# A helical minibinder for a Nocardioides PhoP family regulator

The surface this binder covers is mostly helical, with neighboring loops, and mixes exposed aromatic side chains with charged ones. It belongs to a PhoP family transcriptional regulator from Nocardioides, and the sequence shown may be a single domain of that protein.

Target sequence: MLEVQEIRLDPEERRTWRGGEEIVLSRKEFDLVYALMTRAGDIVSREDLMREVWHTTFWTSSKTIDVHLGWVRRKLGDDSRQPHLITTIRGRGLRFETEDLRNGS

Starting binder, 80 residues: SKLKKLEKKYEALKEKHDEAFDAVVKFAKEVKELEKRQGGLSGEEKKEVKRIRKIMAKYLDEIADQMEEVMAAIEALESQ

Folding the sequences together gives this model.
């Protein structure tokens, strides 16, 4: 069981919650969130995400991660313009934030 | 509702994208296996792999573009 901020994952049962509400993630969405949450606070490169979630280094298009990320943010209640859960670090990758820094939690 | 219709459309496009991406992964594995068995790819085989990759990339990008349009429509509804 992983828990960071209000998001909780059960990797064994592949279940996800936001606060007390269960969220349905697709297989790719779960794997993306899992890859980020296991390294919460660290930057995970787009190359590592493609290899771990999409199982290939053959593919170089950036849109695959981004369209999945947009939907994941929506499902998790994350604001794509000012996220508190998943931050895009331009030129480096993605980071699942360990704290909600918007409000000094 | 209009929002629920858009959400269903996004989920359908995502599933279509996931299925198409499975074909990319399968193709990549087949190319790797062929390369291993032959000790490399011929010039003609490299050109054909590149051509197929472009077709797959175009198809996936078209789906992703539609997903972006649907997401923008969803966000516009939610900002009202």
């Amino acid at each position: 069981m992983l828990e960071v901020q209000e998001i909780r994952l059960d990797p064994e049962e592949r279940r996800t919650w936001r606060g007390g509400e269960e969220i349905v993630l697709s297989r790719k969405e779960f794997d993306l969130v899992y890859a980020l949450m296991t390294r919460a606070g660290d930057i995970v490169s787009r190359e590592d995400l493609m290899r771990e979630v999409w199982h290939t280094t053959f593919w170089t298009s950036s849109k695959t991660i981004d369209v999945h990320l947009g939907w994941v943010r929506r499902k998790l209640g994350d604001d794509s313009r000012q996220p508190h859960l998943i931050t895009t670090i331009r030129g480096r990758g993605l980071r699942f934030e360990t704290e909600d820094l918007r409000n000094g939690s | 509702s209009k929002l629920k219709k858009l959400e269903k459309k996004y989920e359908a496009l995502k599933e279509k994208h996931d299925e198409a991406f499975d074909a990319v992964v399968k193709f990549a594995k087949e190319v790797k296996e062929l390369e291993k068995r032959q000790g490399g790819l011929s010039g003609e085989e490299k050109k054909e792999v590149k051509r197929i990759r472009k077709i797959m990339a175009k198809y996936l990008d078209e789906i992703a573009d539609q997903m972006e349009e649907v997401m923008a429509a969803i966000e516009a509804l939610e900002s009202q």

The binder meets the target with two helices. Each step alters the parent sequence, meaning the best design up to that point, and is judged against it. All structures and outcomes here are model predictions, with no binding measurements behind them.

## Arginine in place of Lys14

What does arginine in place of Lys14 do on the binder's first helix?

It is computed to be favorable and enters the parent sequence. Arginine keeps lysine's salt bridge with target Glu29 and trades packing against target His68 and Trp71 for Ser26, while binder His17 picks up His68. Its broad guanidinium group may suit this polar spot better.

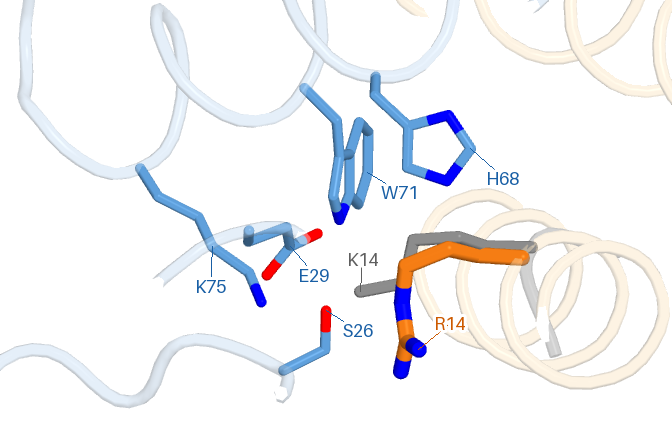
Arginine in place of Lys14, with the old side chain gray, the new one orange, and target Ser26, Glu29, His68, Trp71 and Lys75 blue. In every panel, a dashed line is a polar contact in that particular model; some don't hold up in repeat predictions, and the text doesn't count them.

## Phenylalanine in place of Leu3

How does phenylalanine in place of Leu3, near the binder's N terminus, fare?

The substitution is computed to be unfavorable and is dropped. Leucine only grazes target Arg74, whereas the ring packs against it, so the contacts do not explain the setback.

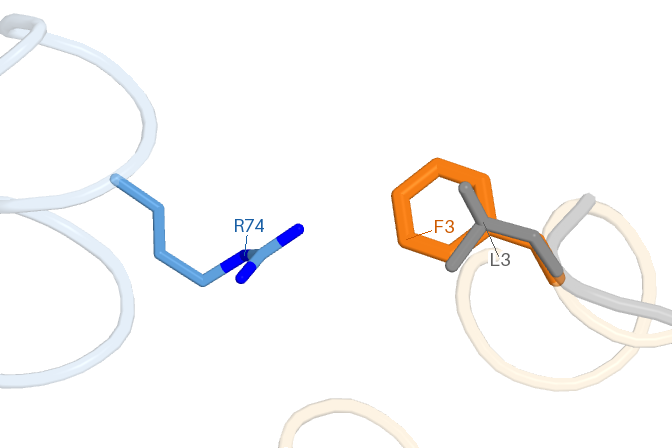
Phenylalanine in place of Leu3, with target Arg74.

## Serine in place of Glu11

What follows from serine in place of Glu11 on the first helix?

The effect is computed to be strongly unfavorable, and glutamate stays. Although close to the like-charged target Glu29, glutamate forms a salt bridge with target Lys75 and both packs against and hydrogen-bonds to Trp71. Serine, probably too short, makes no lasting contact.

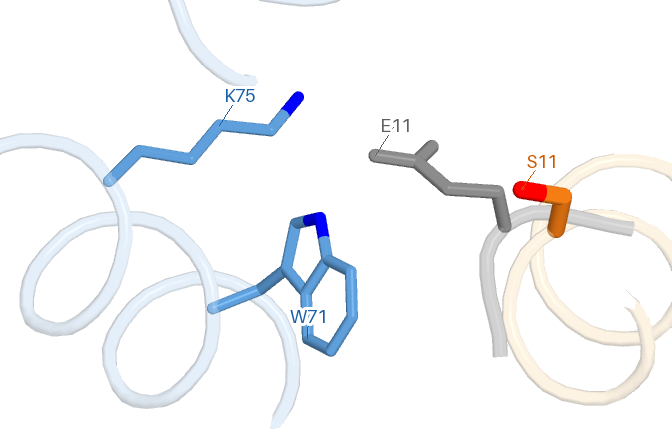
Serine in place of Glu11, with target Trp71 and Lys75.

## Alanine in place of Glu11

And alanine in place of Glu11?

This is computed to be unfavorable, though less so than serine, and is set aside. Alanine also loses hold of the target, and nearby binder Arg14, His17 and Asp18 shed packing contacts. Its greater preference for helices may soften the loss.

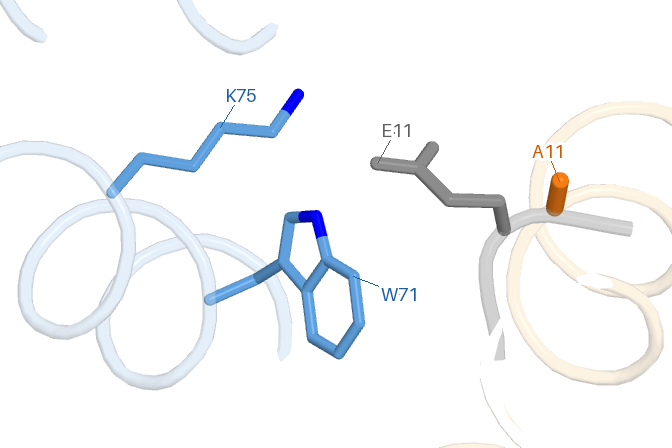
Alanine in place of Glu11, with target Trp71 and Lys75.

## Tryptophan in place of Met71

What happens on the second helix with tryptophan in place of Met71?

The exchange is computed to be unfavorable, so methionine remains. Both side chains lie against target Gly70 and Trp71, and the indole also reaches Arg74. A flexible chain may fit this helical face more comfortably than a rigid double ring.

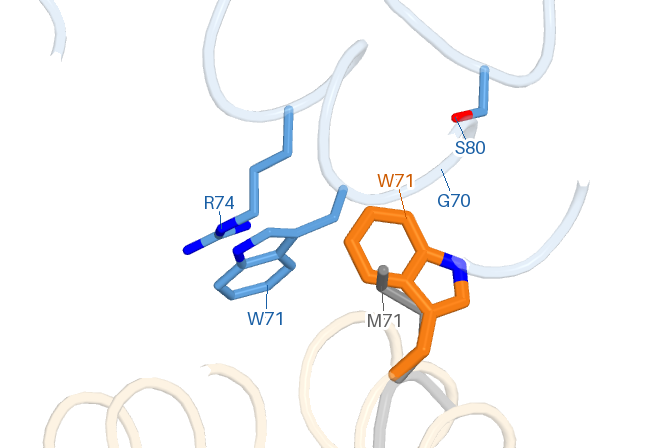
Tryptophan in place of Met71, with target Gly70, Trp71, Arg74 and Ser80.

## Phenylalanine in place of Tyr10

How does the first helix take phenylalanine in place of Tyr10?

The substitution is computed to be favorable and is carried forward. The ring still packs against target Trp71, but the hydrogen bond to the backbone of target Val67 goes with the hydroxyl. That bond may not repay the cost of taking a polar group out of water. Farther away, binder Ala28 gains contact with target Phe58.

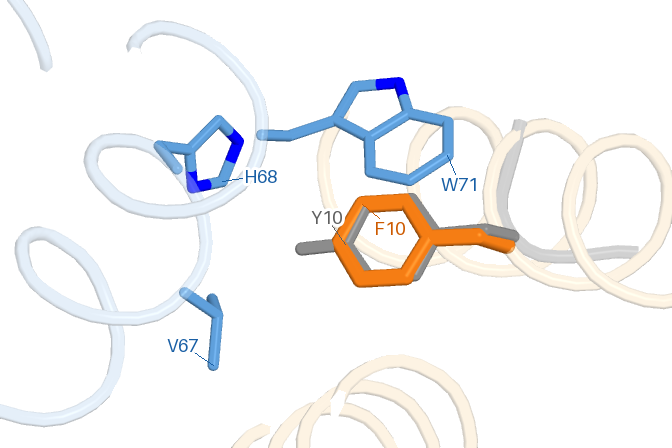
Phenylalanine in place of Tyr10, with target Val67, His68 and Trp71.

## Leucine in place of Glu68, alanine in place of Glu69

What comes of pairing leucine in place of Glu68 with alanine in place of Glu69 on the second helix?

Together they are computed to be neutral, and the parent sequence stands. Leucine rests on target Val67 as glutamate does, while binder position 69 has no stable contact either way. Removing both charges brings no evident benefit.

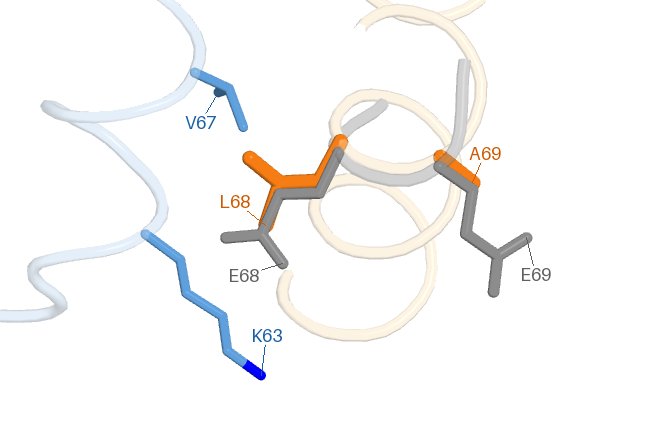
Leucine in place of Glu68 and alanine in place of Glu69, with target Lys63 and Val67.

## Tryptophan in place of Glu11

What about tryptophan in place of Glu11?

It is computed to be highly unfavorable and is discarded. The indole merely brushes target Trp71, losing glutamate's hydrogen bond there and its salt bridge with target Lys75. Since small and large replacements both fare worse, the carboxylate and its reach seem to be what count.

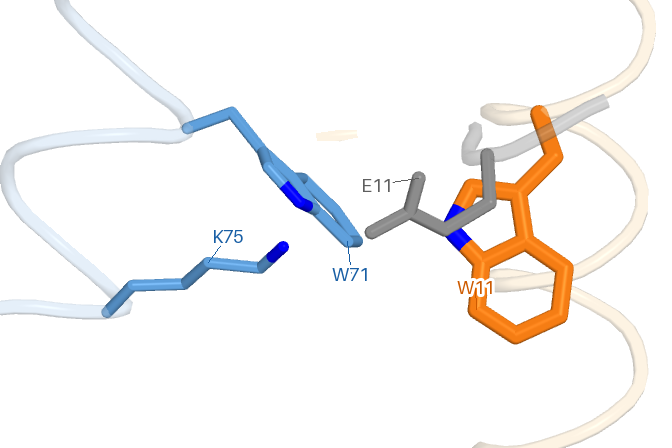
Tryptophan in place of Glu11, with target Trp71 and Lys75.

## Arginine in place of Glu68

What is the effect of reversing a charge, with arginine in place of Glu68?

The reversal is computed to make little difference and is not adopted. Glutamate's packing on target Val67 gives way to glancing contact with Val67 and Lys63. Binder Ala64 now meets that valine, perhaps compensating.

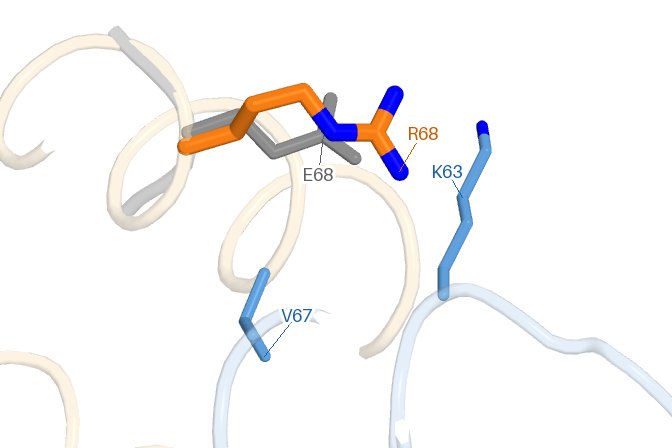
Arginine in place of Glu68, with target Lys63 and Val67.

## Leucine in place of Phe21

How does leucine in place of Phe21, midway along the first helix, compare?

Leucine is computed to be unfavorable and is not kept. Phenylalanine spans target Met50, Trp54, Thr56, Trp59 and Thr64, but leucine reaches only the tryptophans. It probably gives up packing without offering anything in return. Binder Asp22 also loses its salt bridge with target Arg27.

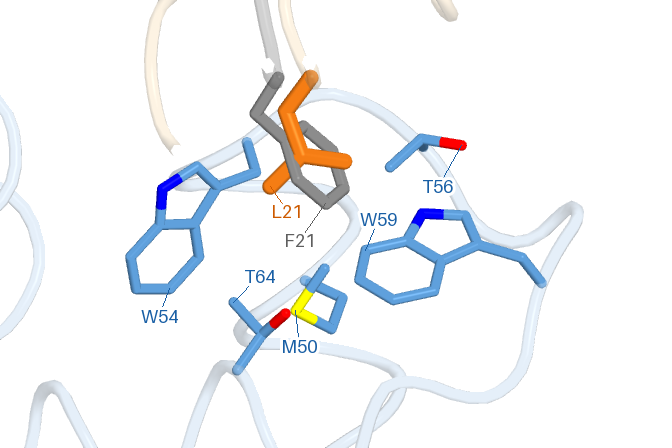
Leucine in place of Phe21, with target Met50, Trp54, Thr56, Trp59 and Thr64.

## Asparagine in place of Phe21, glutamine in place of Asp61

What results from asparagine in place of Phe21 alongside glutamine in place of Asp61?

The pair is computed to be favorable, and both join the parent sequence. Asparagine retains packing only on target Trp54, but hydrogen-bonds to that residue's backbone and to target Lys28. Binder His17 gains a hydrogen bond to target Thr64, while binder Asp18 loses one to target His68. On the second helix, glutamine skims target Ser61 and Lys63 just as aspartate does. The new polar bonds are a plausible explanation, but this step cannot divide the credit.

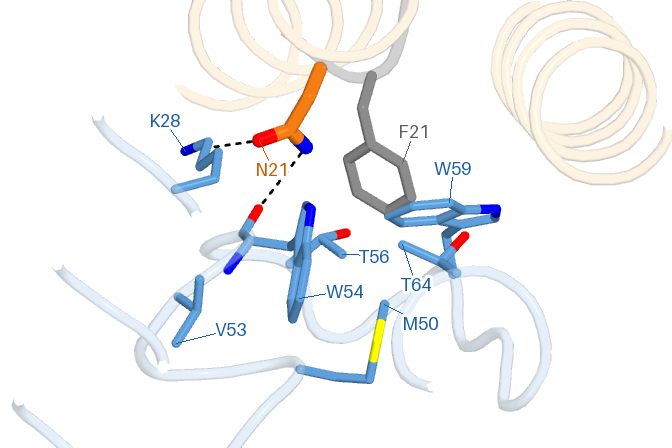
Asparagine in place of Phe21, with target residues including Lys28, Trp54, Trp59 and Thr64.

## Alanine in place of Glu68

Where does alanine in place of Glu68 leave the design?

Its effect is computed to be negligible, and glutamate is retained. In the current parent sequence, glutamate forms a salt bridge with target Lys63. Alanine keeps only the packing, suggesting that this ion pair contributes little.

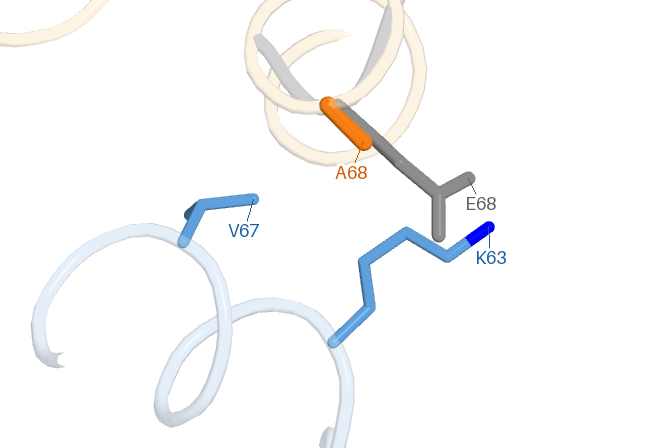
Alanine in place of Glu68, with target Lys63 and Val67.

## Serine in place of Met67, tryptophan in place of Glu78

How does the second helix respond to serine in place of Met67 plus tryptophan in place of Glu78?

The combination is computed to be severely unfavorable and is abandoned. In the parent sequence, methionine packs against target Val67 and glutamate pairs with target Arg74. The variant cannot be placed reliably on the target, so its contacts are unknown. Either substitution, or both, could be responsible.

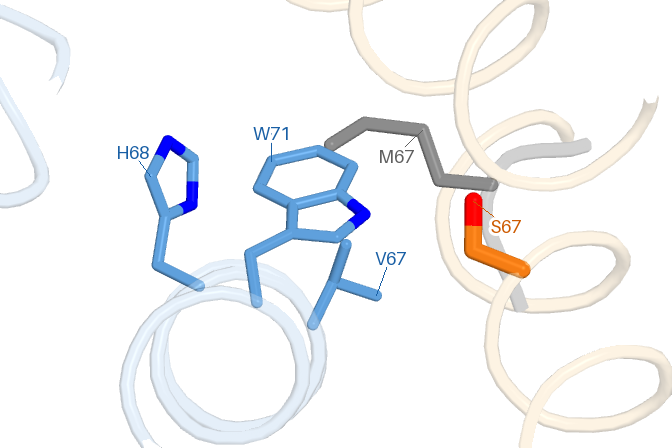
Serine in place of Met67, with target Val67, His68 and Trp71.

## Leucine in place of Asn21

What does leucine in place of Asn21 do?

Computed to be strongly unfavorable, it goes no further. Leucine packs against target Trp54 and Trp59 but cannot make asparagine's hydrogen bonds, and new bonds from binder Asp18 to target Trp54 and His68 do not make up the difference. With binder Gln61 unchanged, this supports a role for asparagine itself, probably through its amide.

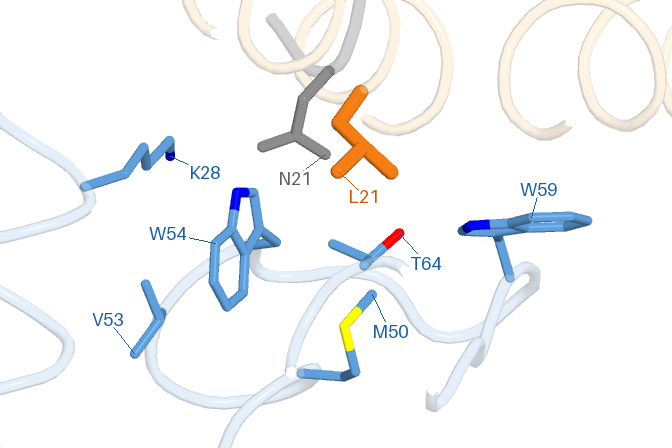
Leucine in place of Asn21, with target residues including Lys28, Trp54 and Trp59.

## Tryptophan in place of Glu7

What about tryptophan in place of Glu7, early in the first helix?

This substitution is computed to be unfavorable and is left behind. Packing on target Trp71 survives, but the salt bridge with target Arg74 disappears, and binder Arg14 sits near the like-charged target Lys75. This step alone cannot separate lost charge from added bulk.

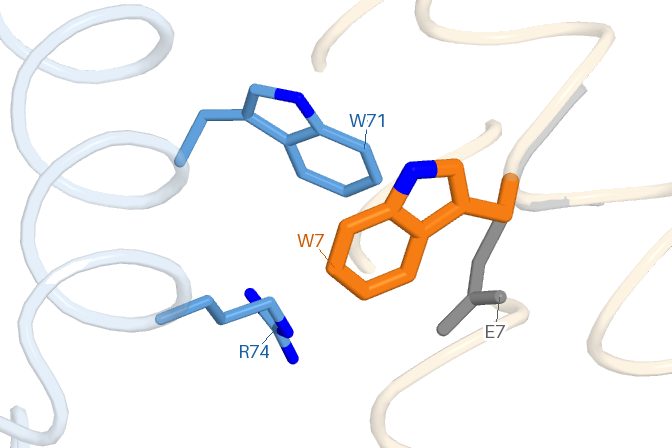
Tryptophan in place of Glu7, with target Trp71 and Arg74.

## Glutamine in place of Glu7

And glutamine in place of Glu7?

The outcome is computed to be about even, so the parent sequence is unchanged. Glutamine also packs against target Trp71 without the salt bridge to Arg74. Tryptophan's penalty therefore seems to come more from its size or nonpolar character than from the missing charge.

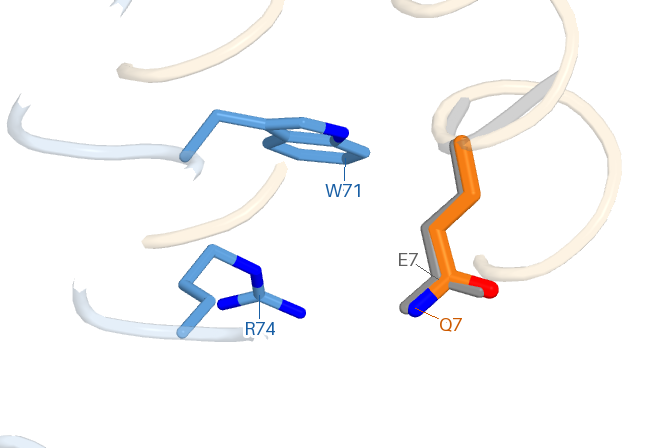
Glutamine in place of Glu7, with target Trp71 and Arg74.

## Isoleucine in place of Val24, tryptophan in place of Met71

How do isoleucine in place of Val24 and tryptophan in place of Met71, one on each helix, fare together?

They are computed to be unfavorable, and neither is kept. Isoleucine touches target Phe58 as valine does. Tryptophan again reaches target Arg74 but loses methionine's present contact with target Val67. Its earlier result makes it the likelier cause, though isoleucine is untested alone.

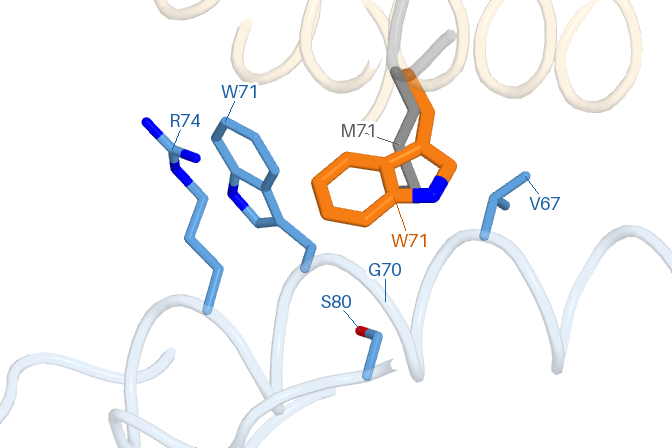
Tryptophan in place of Met71, with target Val67, Gly70, Trp71, Arg74 and Ser80.

## Aspartate in place of Glu68

What changes with aspartate in place of Glu68?

The shorter acid is computed to be neutral and is not taken up. It preserves the salt bridge with target Lys63 and adds packing on target Val67. This position appears indifferent to the sizes and charges tried.

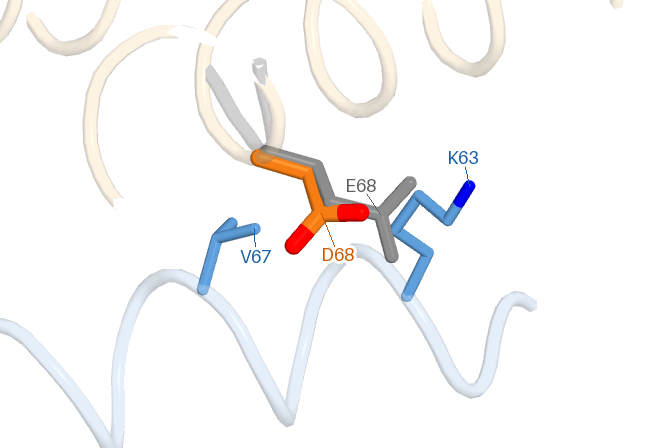
Aspartate in place of Glu68, with target Lys63 and Val67.

## Aspartate in place of Asn21, phenylalanine in place of Leu60

What happens when aspartate in place of Asn21 accompanies phenylalanine in place of Leu60?

This pairing is computed to be unfavorable, leaving the parent sequence intact. Aspartate forms a salt bridge with target Lys28 but, lacking the amide, loses the hydrogen bond to the backbone of target Trp54. On the second helix, phenylalanine fails to keep leucine's contact with target Trp59. Either loss could explain the result.

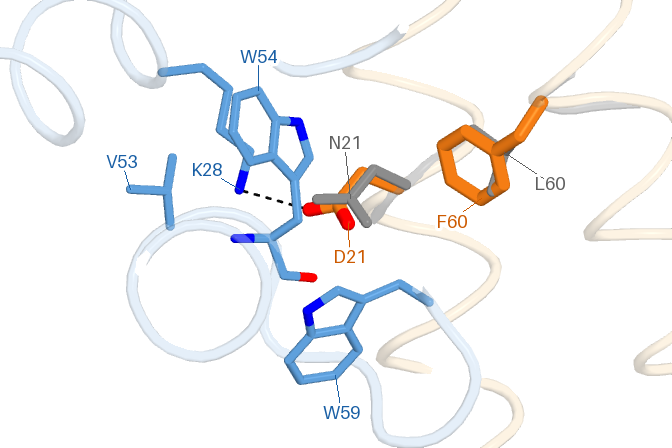
Aspartate in place of Asn21 and phenylalanine in place of Leu60, with target Lys28, Val53, Trp54 and Trp59.

## The resulting design

The best design carries Phe10, Arg14, Asn21 and Gln61. It is computed to be far more favorable than the start, and its interface is predicted with confidence.

Final binder: SKLKKLEKKFEALREKHDEANDAVVKFAKEVKELEKRQGGLSGEEKKEVKRIRKIMAKYLQEIADQMEEVMAAIEALESQ

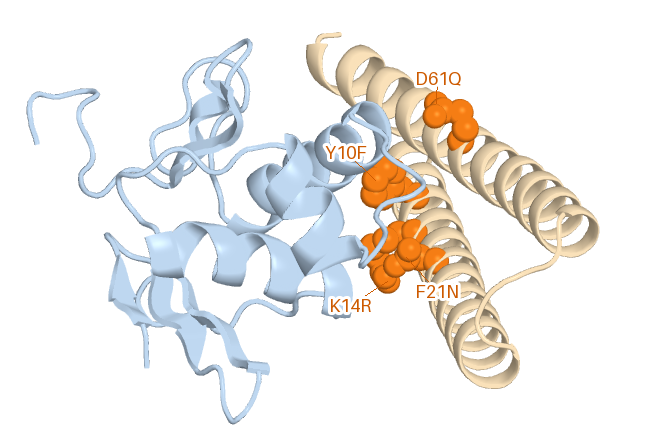
The whole final complex, with the target pale blue, the binder pale orange and side chains that differ from the start as orange spheres.

## What does this target want from a binder?

Around target Trp71, the predictions favor phenylalanine at binder position 10, a flexible methionine at 71, and glutamate at 11, which also pairs with target Lys75. They favor arginine at binder position 14 beside target Glu29, and asparagine at 21 to hydrogen-bond with target Lys28 and the Trp54 backbone.

Binder Val24 and Leu60 cover target Phe58 and Trp59, while binder Met67 and Glu78 meet target Val67 and Arg74. These four are prudent to keep, although none is tested alone. Binder position 68 tolerates varied side chains, and position 7 accepts glutamate or glutamine.

The predictions argue against replacing binder Glu11, putting leucine at 21, or adding aromatic bulk at 3, 7 or 71. On this surface they favor well-placed polar groups and close-fitting nonpolar ones over sheer size.